Designing an antibody Fv against a Facklamia DUF4298 protein

The binder covers a helical surface of a DUF4298 domain-containing protein from Facklamia. This surface runs from a patch rich in phenylalanine and tyrosine, through histidine, glutamine and isoleucine side chains, to an acidic edge. Nothing here is measured in a laboratory: both the structures and the effect of each substitution are computed.

Target sequence: MTPQERAVHYEALYQKYQDQINQLQMIVDQHEEFLPIFKELSDYYSSQVYFDDLDASNSGKIDPNIPQGIYSEDQLYNLFFQHHQVAIQILDLASEMLKQ

Starting Fv: VH: DVQLQESGPSLVKPSQTLSLTCSVTGDSITTGLWSWIRKFPGNRLEYMGYVFFKGFTGYNPSLKSRISITRDTSKNQYYLDLNSVTTEDTATYYCANMSYNYWGQGTLVTVSA VL: DIVLTQSPATLSVTPGNSVSLSCRASQSVSSFLHWYQQKSHESPRLLIKFAKRSASGIPSRFSGSGSGTDFTLSINSVETEDFGMYFCQQLYSPPITFGGGTKLEIK

Residues are numbered sequentially along each chain, without an antibody numbering scheme. Each mutant is made from the best design so far, called the incumbent, and its substitutions are carried forward only if it becomes the new incumbent.

1. Binding with light-chain Pro94Ala is predicted to worsen. In the starting design, this CDR-L3 proline rests against target Tyr77 and Phe81. Alanine keeps only the Tyr77 contact, although light-chain Leu91 now settles against target Gln85. Losing the proline ring may cost some nonpolar contact or loop rigidity in this setting.

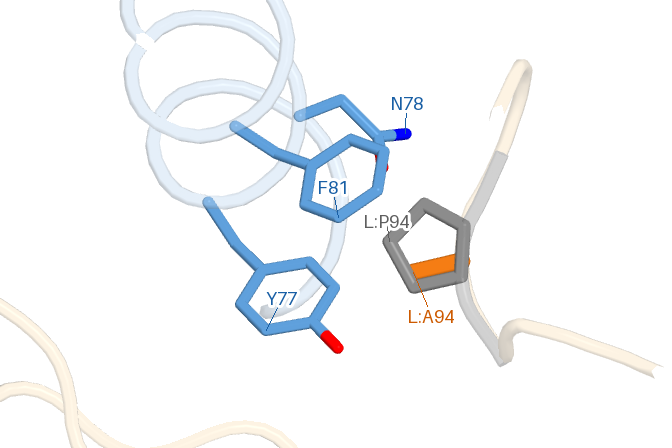
Light-chain Pro94Ala, with the old side chain in gray, the new one in orange, and target Tyr77, Asn78 and Phe81 in blue. Only one of the repeated predictions is pictured each time, with dashes for its possible hydrogen bonds; the text goes by what most predictions agree on, which may be fewer bonds.

2. Heavy-chain Gly58Arg with light-chain Ser31Gly: predicted binding holds steady versus the incumbent. In CDR-H2, glycine only grazes target Tyr77, whereas arginine lies against it, makes a backbone hydrogen bond to it and forms a salt bridge with target Asp74. In CDR-L1, removing the serine removes a hydrogen bond to target Gln89. A gain and a loss may cancel, or both may matter little. Neither substitution is kept.

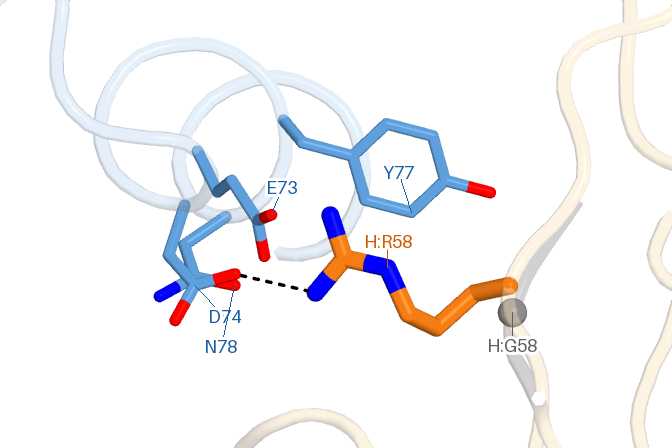
Heavy-chain Gly58Arg beside target Glu73, Asp74, Tyr77 and Asn78.

3. In the mutant carrying light-chain Phe50Val and Arg53Asn, predicted recognition of the target is far poorer than in the incumbent. Both positions lie in CDR-L2, where the phenylalanine covers target Ile88, Gln89 and Asp92, and the arginine pairs with target Asp92 and touches Glu96. The mutant cannot be placed reliably on the target. Giving up both a broad ring and a positive charge at the acidic edge is a plausible cause, but their effects cannot be separated.

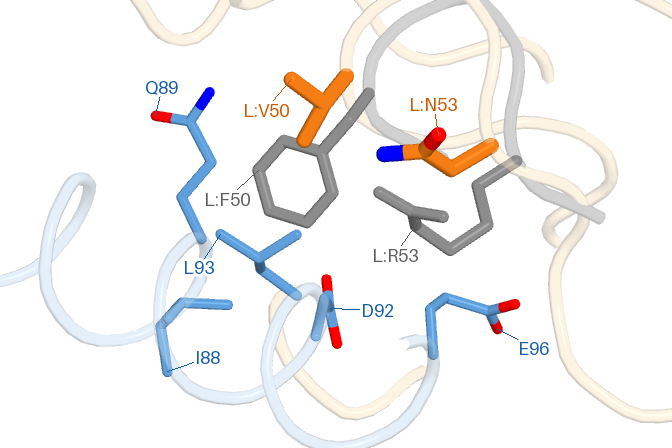
Light-chain Phe50Val and Arg53Asn with target Ile88, Gln89, Asp92, Leu93 and Glu96.

4. Binding with light-chain Lys49Asn is expected to weaken. Although it is a framework residue, this lysine lies against target Asp92 and forms a salt bridge with it. The shorter, neutral asparagine hardly reaches the aspartate. The lost charge pair probably explains the decline, which a new contact between light-chain Leu91 and target Gln85 does not offset.

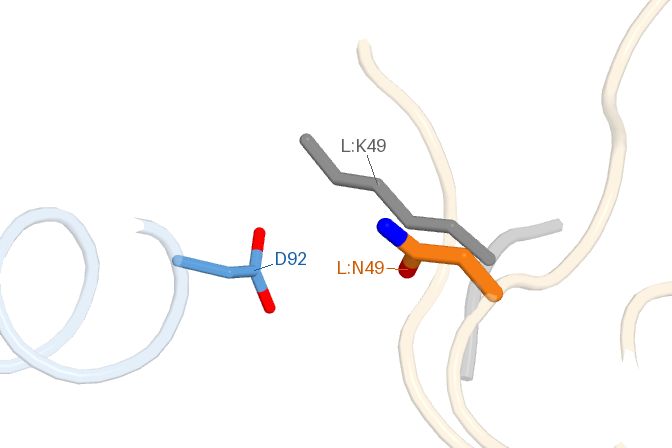
Light-chain Lys49Asn next to target Asp92.

5. Light-chain Leu91Asp with Pro94Ala: predicted binding improves over the incumbent. In CDR-L3, leucine holds target Gln85 through a backbone hydrogen bond. Aspartate keeps that bond and adds side-chain hydrogen bonding and close packing, as suits a carboxylate facing an amide. The alanine touches target Phe81 but gives up Tyr77, and hydrogen bonds from heavy-chain Lys54 to target Ser42 and heavy-chain Ser99 to target His84 disappear. Because this mutant differs from mutant 1 only by Leu91Asp, the gain points to the aspartate. Both substitutions pass into the new incumbent.

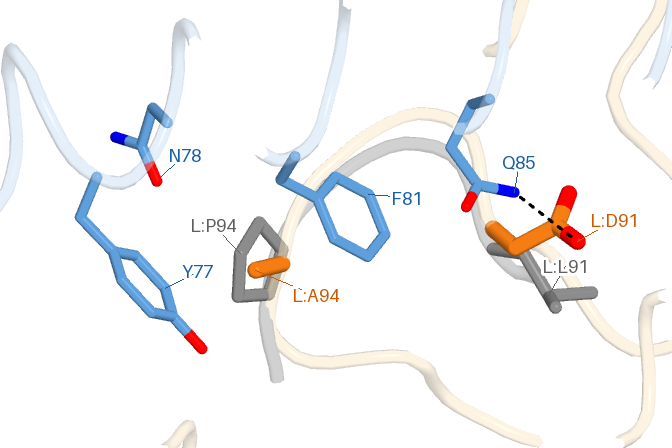
Light-chain Leu91Asp and Pro94Ala with target Tyr77, Asn78, Phe81 and Gln85.

6. In the mutant combining heavy-chain Tyr50Val and light-chain Lys49Met, modelled recognition is far poorer than in the incumbent. The CDR-H2 tyrosine hydrogen-bonds to target Tyr77 and nestles against both Tyr77 and Phe81, while the lysine pairs with target Asp92. No dependable model of the complex emerges. Valine lacks the ring and hydroxyl and methionine lacks the charge, so either or both could be responsible.

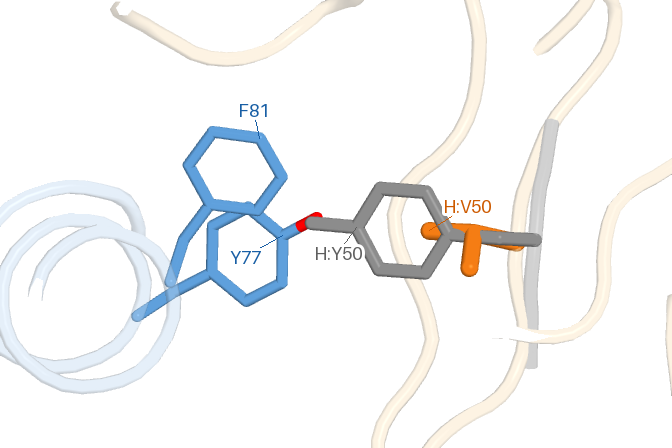
Heavy-chain Tyr50Val beside target Tyr77 and Phe81.

7. Binding with heavy-chain Tyr50Arg and Ser99Ala is predicted to worsen greatly. Arginine puts a flexible, charged group where the tyrosine meets target Tyr77 and Phe81, and alanine replaces a CDR-H3 serine that touches target Ile88. The mutant's placement is too uncertain to read contacts from. A second large decline involving this tyrosine suggests that its ring matters, though neither mutant changes it alone.

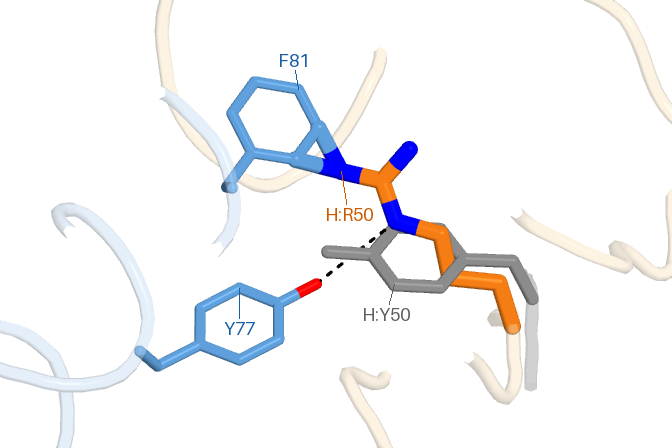
Heavy-chain Tyr50Arg beside target Tyr77 and Phe81.

8. Heavy-chain Phe56Ile with light-chain Asp91Glu: computed binding deteriorates sharply versus the incumbent. The CDR-H2 phenylalanine spans target Tyr45, Ser46 and Phe80, and the aspartate hydrogen-bonds to target Gln85. Without a trustworthy bound structure, the reasons are conjecture. Isoleucine branches near the backbone and may fit poorly, while glutamate may carry its carboxylate too far out.

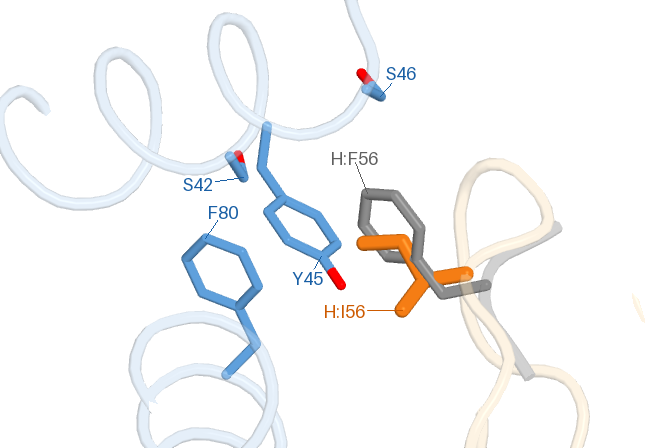
Heavy-chain Phe56Ile with target Ser42, Tyr45, Ser46 and Phe80.

9. In the light-chain Ile96Lys mutant, predicted recognition is poorer than in the incumbent. This CDR-L3 position touches target Phe81 with either side chain, and light-chain Ala94 even gains contact with target Tyr77. The contacts alone therefore do not explain the result. One possibility is the cost of drawing a charged amine out of water and placing it beside a nonpolar patch.

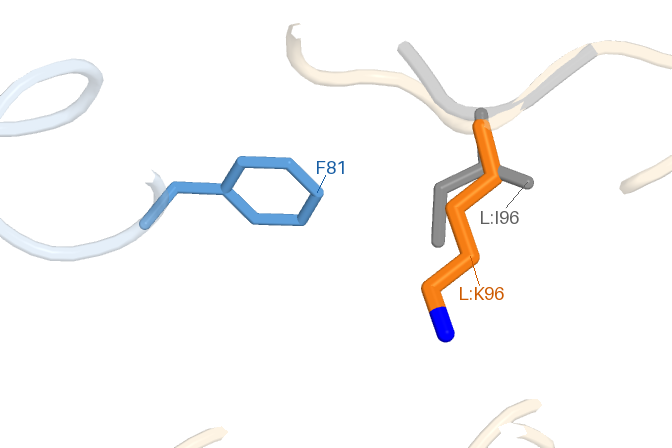
Light-chain Ile96Lys next to target Phe81.

10. Binding with heavy-chain Ser99Ala and light-chain Ile96Val is expected to worsen. Alanine still meets target Ile88, as serine does, and valine still meets target Phe81, so no lost contact accounts for the decline. Trimming a hydroxyl at one site and a carbon at the other may leave a looser fit, but neither substitution can be singled out.

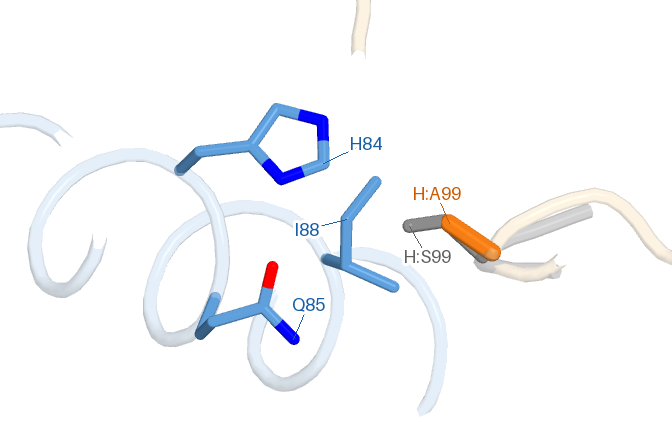
Heavy-chain Ser99Ala with target His84, Gln85 and Ile88.

11. Heavy-chain Phe56Glu: predicted binding deteriorates steeply versus the incumbent. Glutamate only brushes target Tyr45 and Ser46 and no longer reaches Phe80. The effect spreads along CDR-H2, as heavy-chain Phe52 and Phe53 both lose target Phe80, and Phe53 also loses target Ser42. These binder rings appear to work as a hydrophobic cluster, which a carboxylate disrupts.

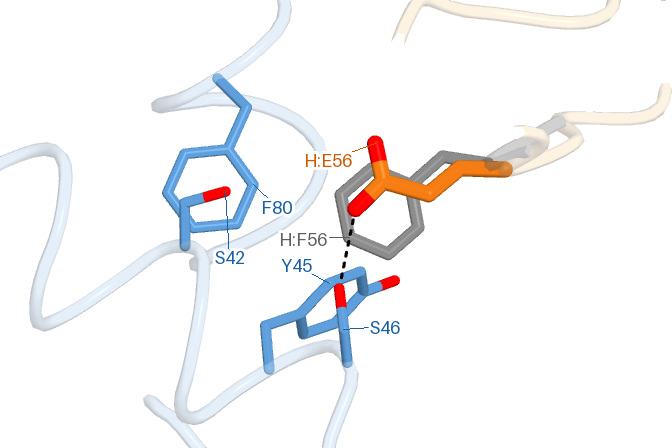
Heavy-chain Phe56Glu with target Ser42, Tyr45, Ser46 and Phe80.

12. In the mutant with heavy-chain Leu33Ile and light-chain Asp91Ala, modelled recognition is far poorer than in the incumbent. In CDR-H1, isoleucine preserves leucine's contacts with target Phe81 and His84, but in CDR-L3 alanine loses the hydrogen bonds to target Gln85. Some of the binder's aromatic contacts with target Phe80, Ile88 and Gln89 also go, while new interactions form with target Ser42, Tyr77 and Asn78. The missing aspartate is the likelier cause, though the isoleucine may contribute.

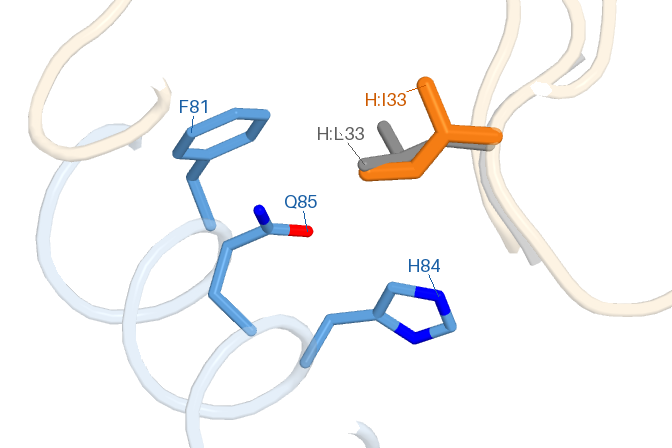
Heavy-chain Leu33Ile with target Phe81, His84 and Gln85.

13. Binding with heavy-chain Gly58Phe is predicted to weaken. In the present incumbent, the glycine makes a backbone hydrogen bond to target Tyr77. Phenylalanine exchanges that bond for packing, while heavy-chain Phe56 loses target Phe80 and light-chain Ala94 loses target Phe81. Since arginine is accommodated here in mutant 2, the rigid ring seems a likelier problem than size alone.

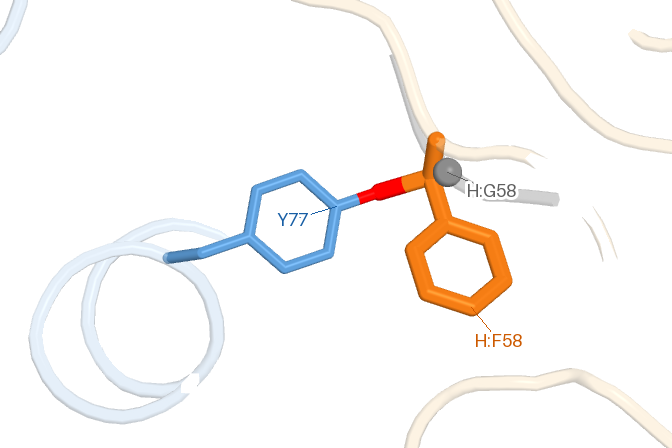
Heavy-chain Gly58Phe next to target Tyr77.

14. Light-chain Pro95Gln: computed binding improves over the incumbent. Neither residue makes lasting contact with the target from this CDR-L3 position. Its neighbor, light-chain Ala94, gains target Tyr77, while heavy-chain Phe56 loses target Phe80. These shifts do not clearly explain the gain, but releasing proline's backbone constraint may let the loop settle more favorably. This mutant becomes the incumbent.

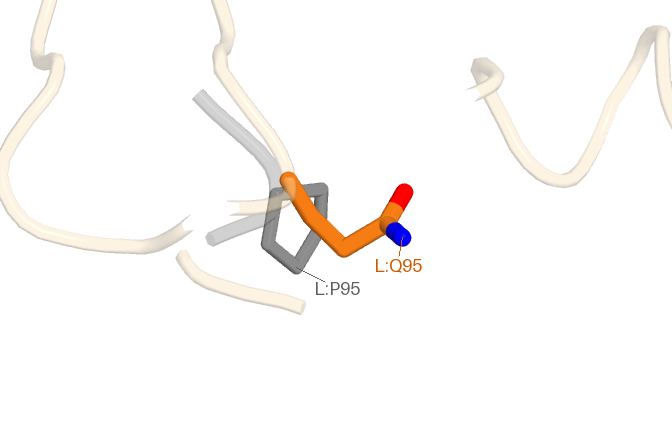
Light-chain Pro95Gln, with no target residue near enough to be drawn.

15. In the mutant carrying light-chain Lys49Pro and Asp91Arg, predicted recognition is far poorer than in the incumbent. Proline abandons the salt bridge to target Asp92 and may also strain the framework. Arginine merely skims target Phe81 and Gln85, without the aspartate's hydrogen bonds. Heavy-chain Ser99 regains its hydrogen bond to target His84, but the combined polar losses apparently outweigh it.

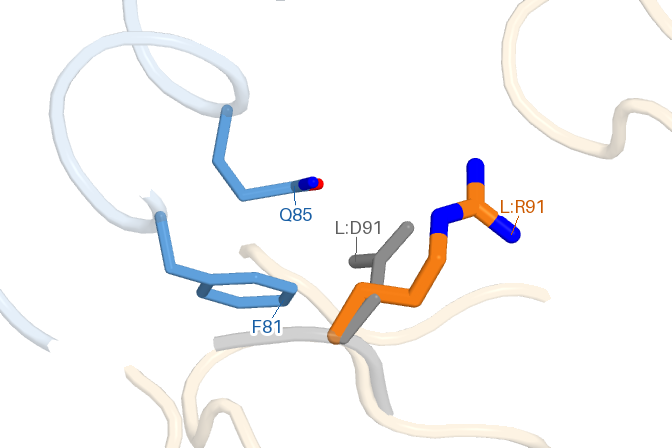
Light-chain Asp91Arg beside target Phe81 and Gln85.

16. Binding with heavy-chain Phe56Leu and Thr57Lys is expected to hold. Leucine retains the phenylalanine's current contacts with target Tyr45 and Tyr77 and gives up Ser46, suggesting that a nonaromatic, hydrophobic side chain can serve here. Lysine keeps threonine's hydrogen bond to target Tyr77, understandably for a bond made through the backbone. Nearby, heavy-chain Lys54 trades a hydrogen bond to the backbone of target Ser42 for packing against that residue. The incumbent stays.

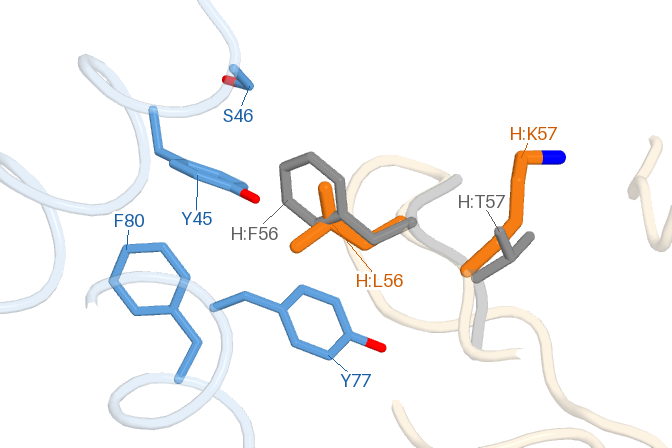
Heavy-chain Phe56Leu and Thr57Lys with target Tyr45, Ser46, Tyr77 and Phe80.

17. Light-chain Phe50His: predicted binding deteriorates versus the incumbent. Histidine stays against target Gln89 and hydrogen-bonds to Asp92, but loses the phenylalanine's packing with Ile88 and Asp92. Light-chain Arg53 also loses its salt bridge and packing with target Asp92, and heavy-chain Lys54 its bond to the target Ser42 backbone. The new hydrogen bond seems a poor exchange for nonpolar coverage and a charge pair.

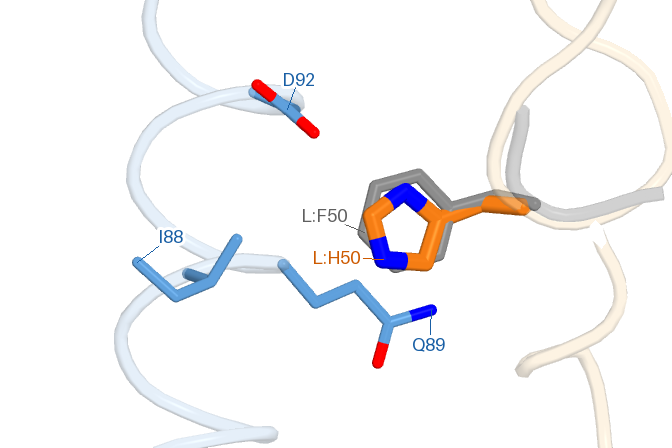
Light-chain Phe50His with target Ile88, Gln89 and Asp92.

The best design overall is mutant 14, which carries light-chain Leu91Asp, Pro94Ala and Pro95Gln with an unchanged heavy chain. Its predicted binding is far better than that of the starting design, and its interface is modelled with confidence.

Final Fv: VH: DVQLQESGPSLVKPSQTLSLTCSVTGDSITTGLWSWIRKFPGNRLEYMGYVFFKGFTGYNPSLKSRISITRDTSKNQYYLDLNSVTTEDTATYYCANMSYNYWGQGTLVTVSA VL: DIVLTQSPATLSVTPGNSVSLSCRASQSVSSFLHWYQQKSHESPRLLIKFAKRSASGIPSRFSGSGSGTDFTLSINSVETEDFGMYFCQQDYSAQITFGGGTKLEIK

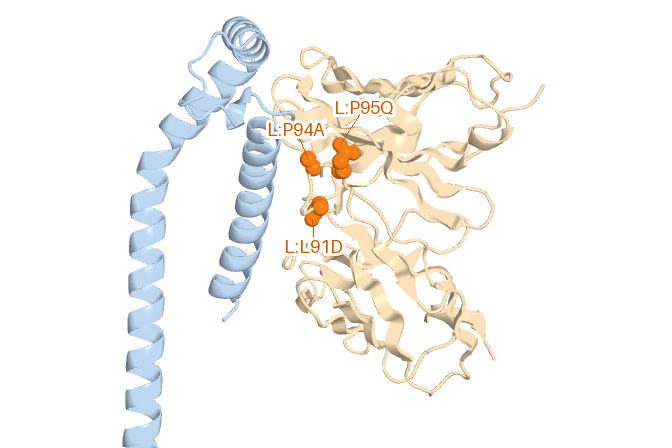
The whole final complex, with the target in pale blue, the binder in pale orange and the side chains that differ from the start as orange spheres.

Over the target's aromatic patch of Tyr45, Tyr77, Phe80 and Phe81, the predictions favor hydrophobic partners. Heavy-chain Tyr50, Phe52, Phe53 and Phe56 supply them, supported by heavy-chain Leu33 and light-chain Ile96. Heavy-chain position 56 accepts leucine, at least alongside Thr57Lys, while the case for keeping heavy-chain Tyr50 rests on its contacts and on paired substitutions.

Farther along the surface, the predictions favor closely matched polar groups. Target Gln85 is best served by aspartate at light-chain position 91. The acidic edge at target Asp92 and Glu96 suits the positive charges of light-chain Lys49 and Arg53, with light-chain Phe50 covering target Ile88 beside them. Away from direct contact, glutamine is preferred to proline at light-chain position 95, whereas light-chain Ala94 shows no benefit of its own.

The predictions argue against glutamate at heavy-chain position 56, lysine at light-chain position 96, phenylalanine at heavy-chain position 58 and histidine at light-chain position 50. They also disfavor every mutant that gives up light-chain Lys49 or Asp91, so a new contact is best sought where it leaves those interactions intact.